Q: An arginine juts from one helix of the target, near a hydrophobic patch and an exposed strand edge. The protein is a DUF4325 domain-containing protein from Vibrionaceae, and the binder is a 77-residue minibinder.

Target sequence: MIMKTKIAINKSDLASRRTASVERKALEEAILFGDAVEVDLESVNSISESYSDELFGVLVAKHGLDAFVKQVTILNAKESILRSIAKVIQRREIERKKPFETAENVAMA

Starting binder: MSEKKKKKGSVNSLGVLIEVILEEEPDPEEKEYIEEMMEELIEVLEEKIKEADEEAAKILRELIEALKEKIKELKKQ

The predicted pose of the binder on its target:
Amino acid sequence: MIMKTKIAINKSDLASRRTASVERKALEEAILFGDAVEVDLESVNSISESYSDELFGVLVAKHGLDAFVKQVTILNAKESILRSIAKVIQRREIERKKPFETAENVAMA
Amino acid sequence: MSEKKKKKGSVNSLGVLIEVILEEEPDPEEKEYIEEMMEELIEVLEEKIKEADEEAAKILRELIEALKEKIKELKKQ
């Protein structure tokens, strides 16, 4: 009974946090409803850390890495892109599990 | 020890994500959180195996084994 959503990011170079935030909202909706989402990164040749964090890192910070891995599938991505994403989501997951990580850690999960 | 390329498609992407996690050496203070993270990942991968075809299931089992070995290594410290 799980709906699947497919999102293709048709930009070669992903750098804008604002654009990443828009894309993230679609993924977040799927996670909140328990739906599977596929993100097609075939067109992507580069991704900034800020874009990767805004699109994927924030999802992990809010929902957890287990929910992310369960519901989000990344397709057709170059290995370098995947490694960038992995570093960001791992950092966010560890931060989420710690009691606090920064002086600004007032947003409790 | 891993010498071959990742598999294609969704399982290959997940494999690379897990491999990056396995390559990180945690700070001592982070070790318990990383162990917990890996245990949760194993549970998710076991659920994915139930829906996977034989080729995907084989890869998922390899990832689970790698996670288990890393957890053992961390606990020895």
């Amino acid at each position: 009974m799980i709906m699947k959503t497919k999102i293709a990011i048709n930009k070669s170079d992903l750098a804008s946090r604002r654009t990443a935030s828009v894309e993230r909202k679609a993924l977040e909706e799927a996670i909140l409803f328990g739906d599977a989402v596929e993100v097609d990164l075939e067109s992507v040749n580069s991704i900034s850390e800020s874009y990767s964090d805004e699109l994927f890192g924030v999802l992990v910070a809010k929902h957890g890495l287990d929910a992310f891995v369960k519901q989000v599938t990344i397709l057709n991505a170059k290995e370098s892109i995947l490694r960038s994403i992995a570093k960001v989501i791992q950092r966010r997951e560890i931060e989420r599990k710690k009691p606090f990580e920064t002086a600004e850690n007032v947003a409790m999960a | 020890m891993s010498e071959k390329k990742k598999k294609k498609g969704s399982v290959n992407s997940l494999g690379v994500l897990i491999e990056v996690i396995l390559e990180e050496e945690p700070d001592p203070e982070e070790k318990e959180y990383i162990e917990e993270m890996m245990e949760e990942l194993i549970e998710v991968l076991e659920e994915k195996i139930k829906e996977a075809d034989e080729e995907a299931a084989k890869i998922l089992r390899e990832l689970i084994e790698a996670l288990k070995e890393k957890i053992k290594e961390l606990k020895k410290q």

How do they meet?

A: The structures and binding effects here are computed and would need checking by experiment. The binder lays two helices on the target. The first runs from target I74, on the strand, past that arginine, R83. The second crosses target L65, V69 and K97. Each mutation is made in the binder and compared with the working design, the best so far.

Q: What does E24I/L41M do? Binder E24 rests on target Q90, and L41 on target L65.

A: It scores level with the start and is not kept. I24 still meets Q90, while M41 spreads over target L65, D66 and V69. The wider contact brings the pair no net gain.

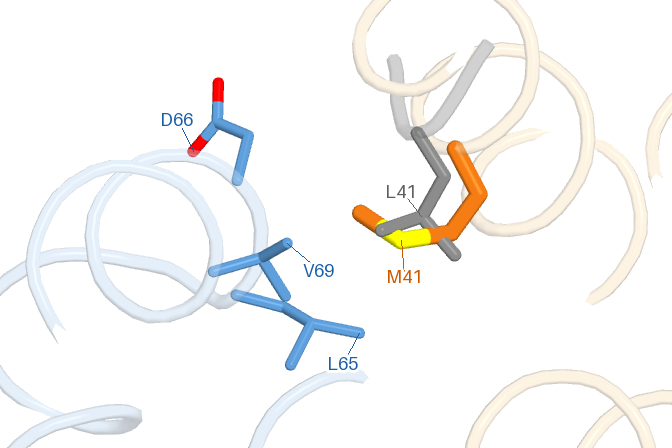
L41M beside target L65, D66 and V69, with the old side chain gray, the new one orange and target residues blue. In every panel, a dashed line is a polar contact in that particular model; the text counts only contacts that most of the models share.

Q: V44 lies against target D66, V69 and K70. How does V44A fare?

A: The computed effect is neutral, so valine stays. Alanine gives up D66 but still reaches V69 and K70, which suggests a small side chain suffices here.

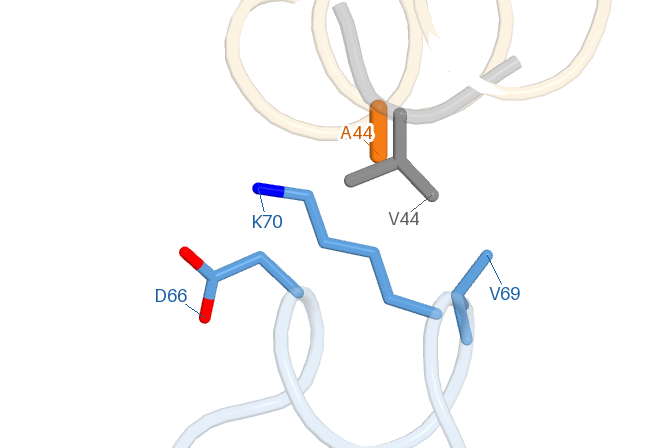
V44A with target D66, V69 and K70.

Q: And G9A/S13Q? G9 grazes target L75, while S13 touches target I74 and L82 and hydrogen-bonds to the I74 backbone.

A: This pair scores above the start and becomes the working design. The binder shifts, and Q13 hydrogen-bonds to the backbones of both target V72 and I74. A9 brushes target T73 to L75, and binder K6 gains a salt bridge to target E38. Glutamine's longer reach probably suits the strand edge, and alanine may steady the helix, but their shares cannot be separated.

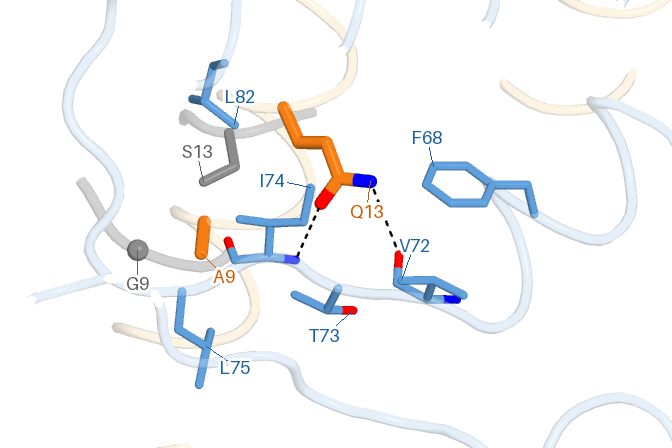
G9A/S13Q near target V72, T73, I74, L75 and L82.

Q: V16 sits on target L82 and R83, and E23 forms a salt bridge with R83. What about V16F/E23Q?

A: It scores below the working design. F16 adds contact with target E79, but Q23 has no steady partner, and the binder moves, breaking its K6 link to target E38. Either the bulky ring or the missing charge could be responsible.

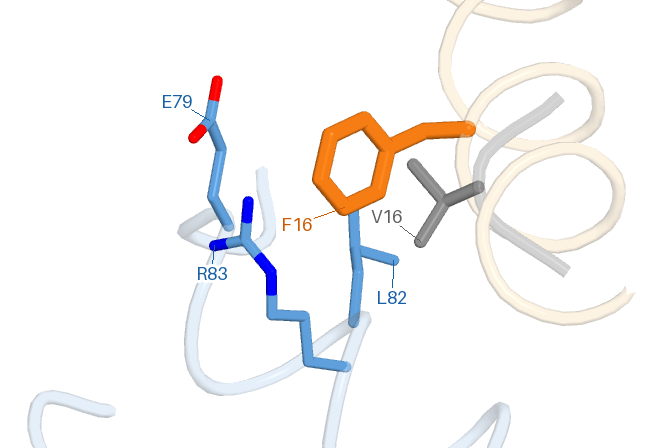
V16F with target E79, L82 and R83.

Q: Y33 lies along target K97, K98 and P99. What happens with Y33N?

A: That is computed to be strongly unfavorable. N33 reaches only K97. The tyrosine ring likely offers a broad face to the proline and the hydrocarbon stems of the lysines, which a short amide cannot match.

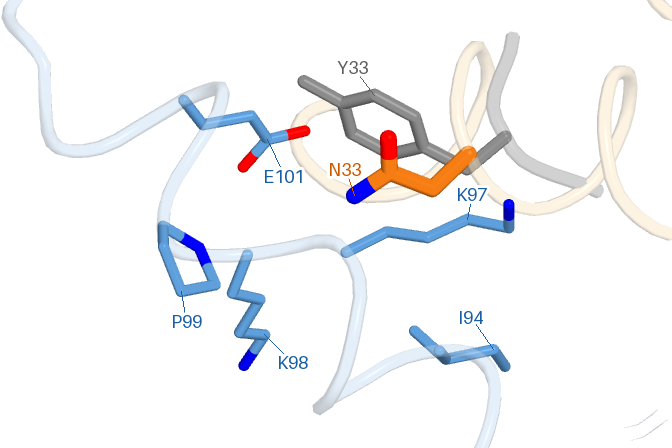
Y33N near target K97, K98 and P99.

Q: What does E23Y do to the design, given E23's salt bridge with target R83?

A: It scores far below the working design. Y23 makes no lasting target contact, and binder K6 loses target E38. Both uncharged replacements at 23 lose hold of R83, so the negative charge appears to matter.

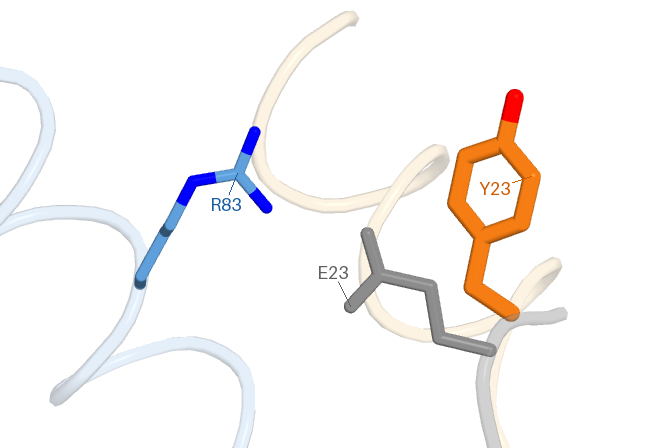
E23Y with target R83.

Q: A9 lightly touches target T73, I74 and L75. How does A9W compare?

A: The mutation is computed to be unfavorable. W9 settles on target L75 and N76, but binder Q13 loses its hydrogen bond to target V72. The large ring may disturb the fit along the strand.

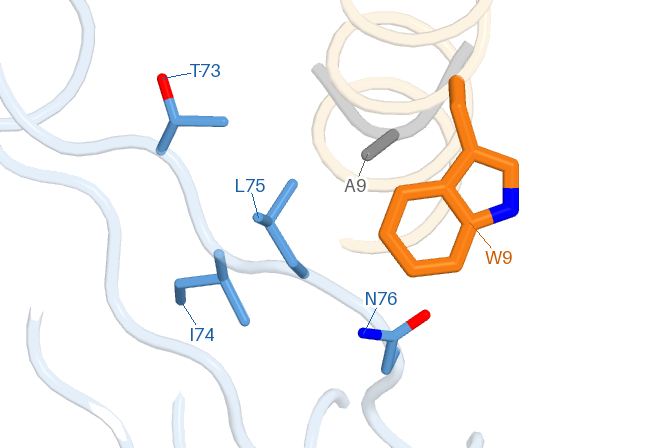
A9W beside target T73, I74, L75 and N76.

Q: And Q13G, at the residue that bonds to the backbones of target V72 and I74?

A: This design scores below the working one. G13 only skims target L82, and both hydrogen bonds disappear. Since A9 is still present, this supports a contribution from the glutamine itself, though glycine may also loosen the helix.

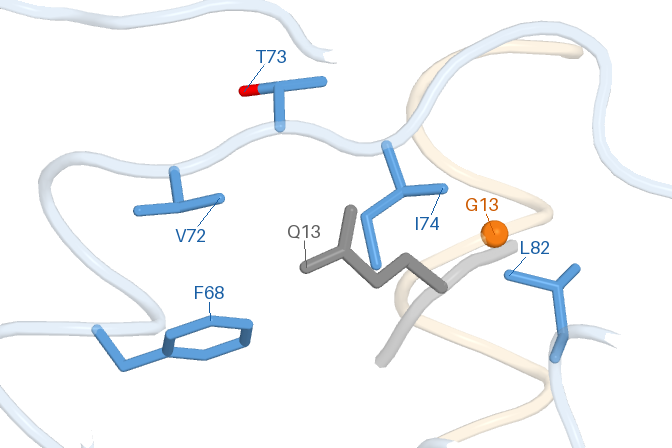
Q13G near target V72, I74 and L82.

Q: What about V16L/E40T? V16 contacts target L82 and R83. E40 pairs with target K97 but sits near the like charge of target E93.

A: Together they are computed to be unfavorable. L16 keeps only L82, T40 meets target D66, and the binder shifts. Losing the K97 salt bridge may outweigh any relief from repulsion, or leucine may fit poorly.

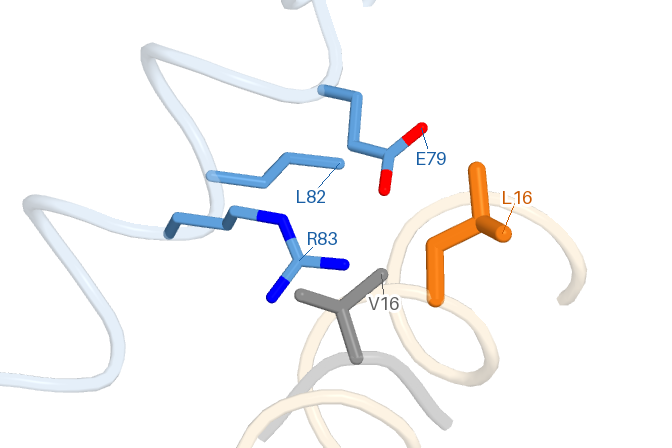
V16L with target E79, L82 and R83.

Q: M1 has no steady target contact, and L41 rests on target L65. What comes of M1Y/L41W?

A: The pair scores far below the working design, and no reliable bound arrangement emerges. Tryptophan may be too large for a spot that accepts leucine or methionine, although M1Y cannot be excluded.

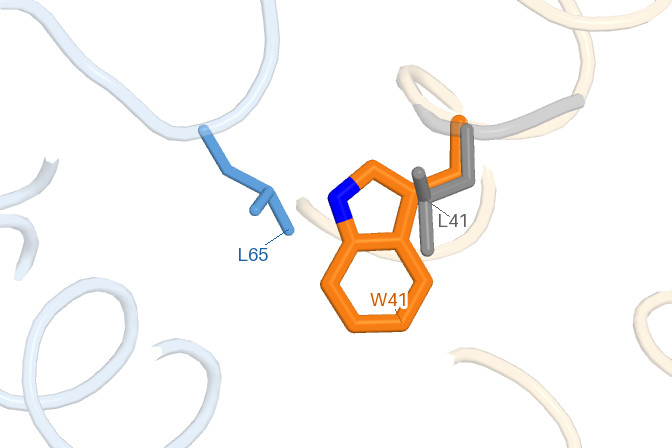
L41W laid onto the earlier design's pose, beside target L65.

Q: V20 nestles among target R83, A86, K87 and Q90. How does V20K do?

A: It is computed to be unfavorable. K20 forms a salt bridge with target E79, but lies near the positive R83 and leaves A86, K87 and Q90. The new ion pair apparently cannot repay the repulsion and lost packing.

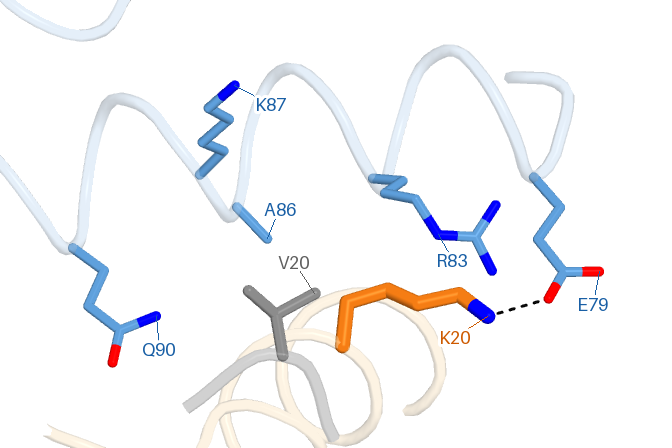
V20K among target E79, R83, A86, K87 and Q90.

Q: M37 spans target L65, Q90, E93 and I94. What is the effect of M37A?

A: The design scores below the working one. A37 touches only target E93 and K97, and the binder shifts. Methionine's length is probably needed to reach the hydrophobic L65 and I94.

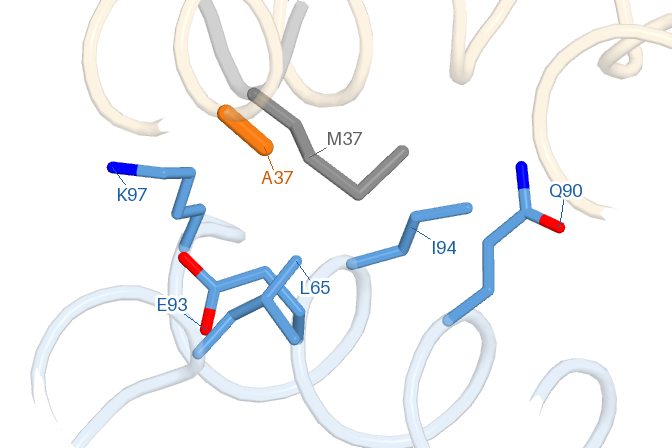
M37A with target L65, Q90, E93, I94 and K97.

Q: G15 has no steady contact with the target. What does G15R do?

A: It is computed to be favorable and joins G9A/S13Q in the working design. R15 forms a salt bridge with target E79, while binder E19 loses its bridge to target R83. Unlike K20, this positive charge reaches E79 without sacrificing a packed side chain, which may explain the difference. Replacing glycine could also firm up the helix.

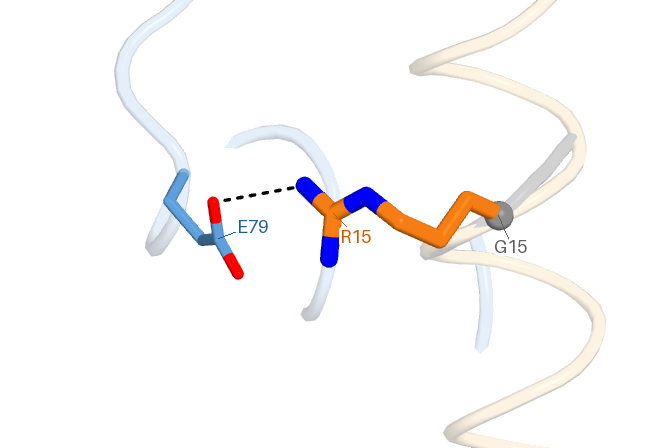
G15R with target E79.

Q: K31, on the second helix, has no regular target partner. And K31I?

A: It scores below the new working design. I31 finds no partner either, yet binder Q13 trades its bonds to target V72 and I74 for bonds to N76 and A77. The contacts do not explain this distant effect.

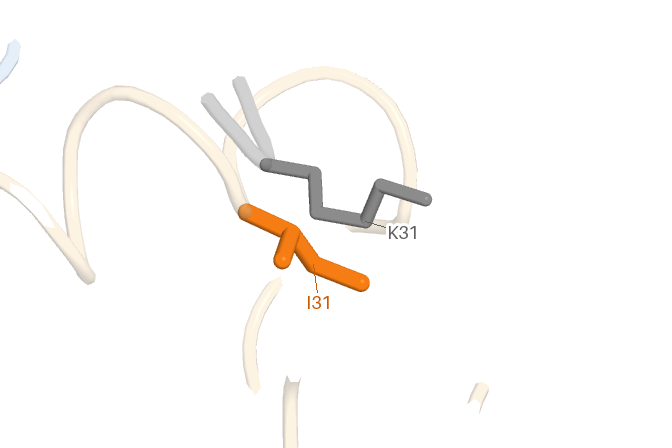
K31I, with no target residue close enough to draw.

Q: What about S10L/V11L? S10 brushes target T73, and V11 has no steady target contact.

A: The score is essentially unchanged, and neither mutation is kept. L10 only grazes target V69, V72 and T73, and L11 remains uninvolved, so the added hydrophobic bulk seems to find little to cover.

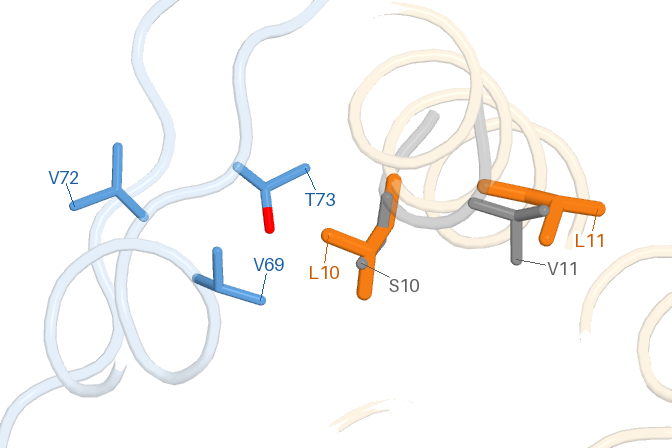
S10L/V11L near target V69, V72 and T73.

Q: E24, in the loop between the helices, now just skims target Q90 and R91. How does E24N fare?

A: It is computed to be unfavorable. N24 leans on Q90, the binder shifts, and its Q13 loses the bonds to target V72 and I74. That slippage may be the cost, though the local contacts give no clear cause.

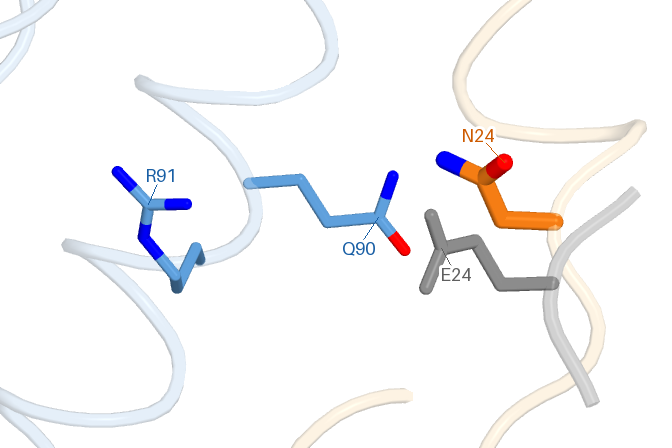
E24N beside target Q90 and R91.

Q: And E24N/K48F, where E24 skims those same residues and K48 grazes target V69?

A: This pair scores on a par with the working design and is not adopted. N24 stays at the edge of Q90, F48 lies on target K70, and binder E47 forms a salt bridge with K70. Since E24N alone is unfavorable, K48F seems to offset it, but is untested by itself.

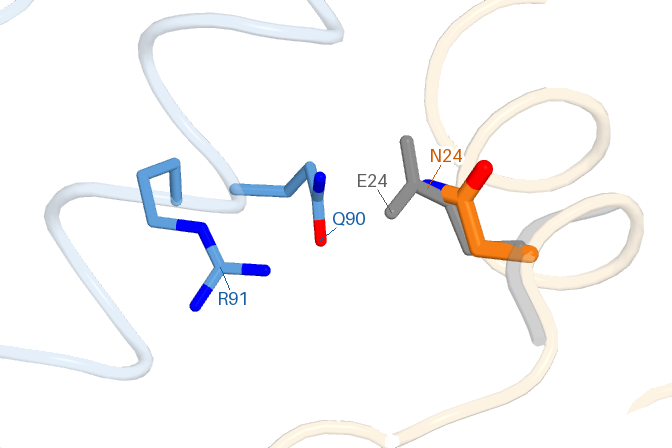
E24N from the E24N/K48F design, with target Q90 and R91.

Q: Which design is best overall?

A: The one carrying G9A/S13Q/G15R, which scores far above the start and has a confidently predicted interface.

Final binder: MSEKKKKKASVNQLRVLIEVILEEEPDPEEKEYIEEMMEELIEVLEEKIKEADEEAAKILRELIEALKEKIKELKKQ

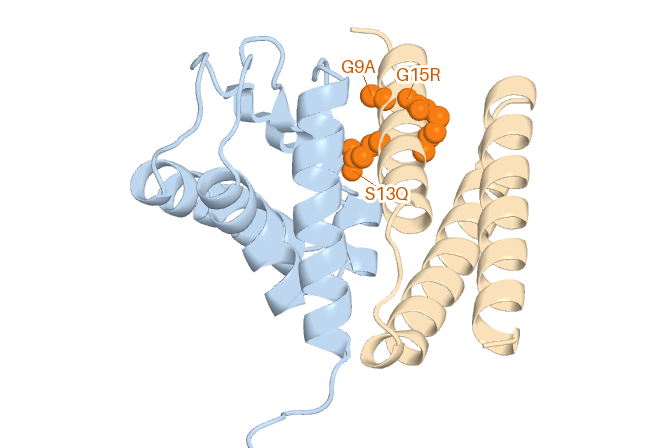
The whole final complex, with the target pale blue, the binder pale orange and side chains that differ from the start as orange spheres.

Q: So what does this target want from a binder?

A: On the binder's first helix, the predictions favor glutamine at 13 to hydrogen-bond with the target backbone at V72 and I74, with a small residue at 9. They favor arginine at 15 for target E79, glutamate at 23 for target R83, and a compact hydrophobic residue at 20 against target A86. On the second helix, they favor tyrosine at 33 along target K97 to P99, and methionine at 37 reaching target L65 and I94. Position 44 tolerates alanine.

They disfavor shrinking 13, 33 or 37, replacing the acid at 23, lysine at 20, tryptophan at 9, isoleucine at 31 and asparagine alone at 24. Larger residues at 16 and tryptophan at 41 also look risky, though that evidence comes only from paired mutations.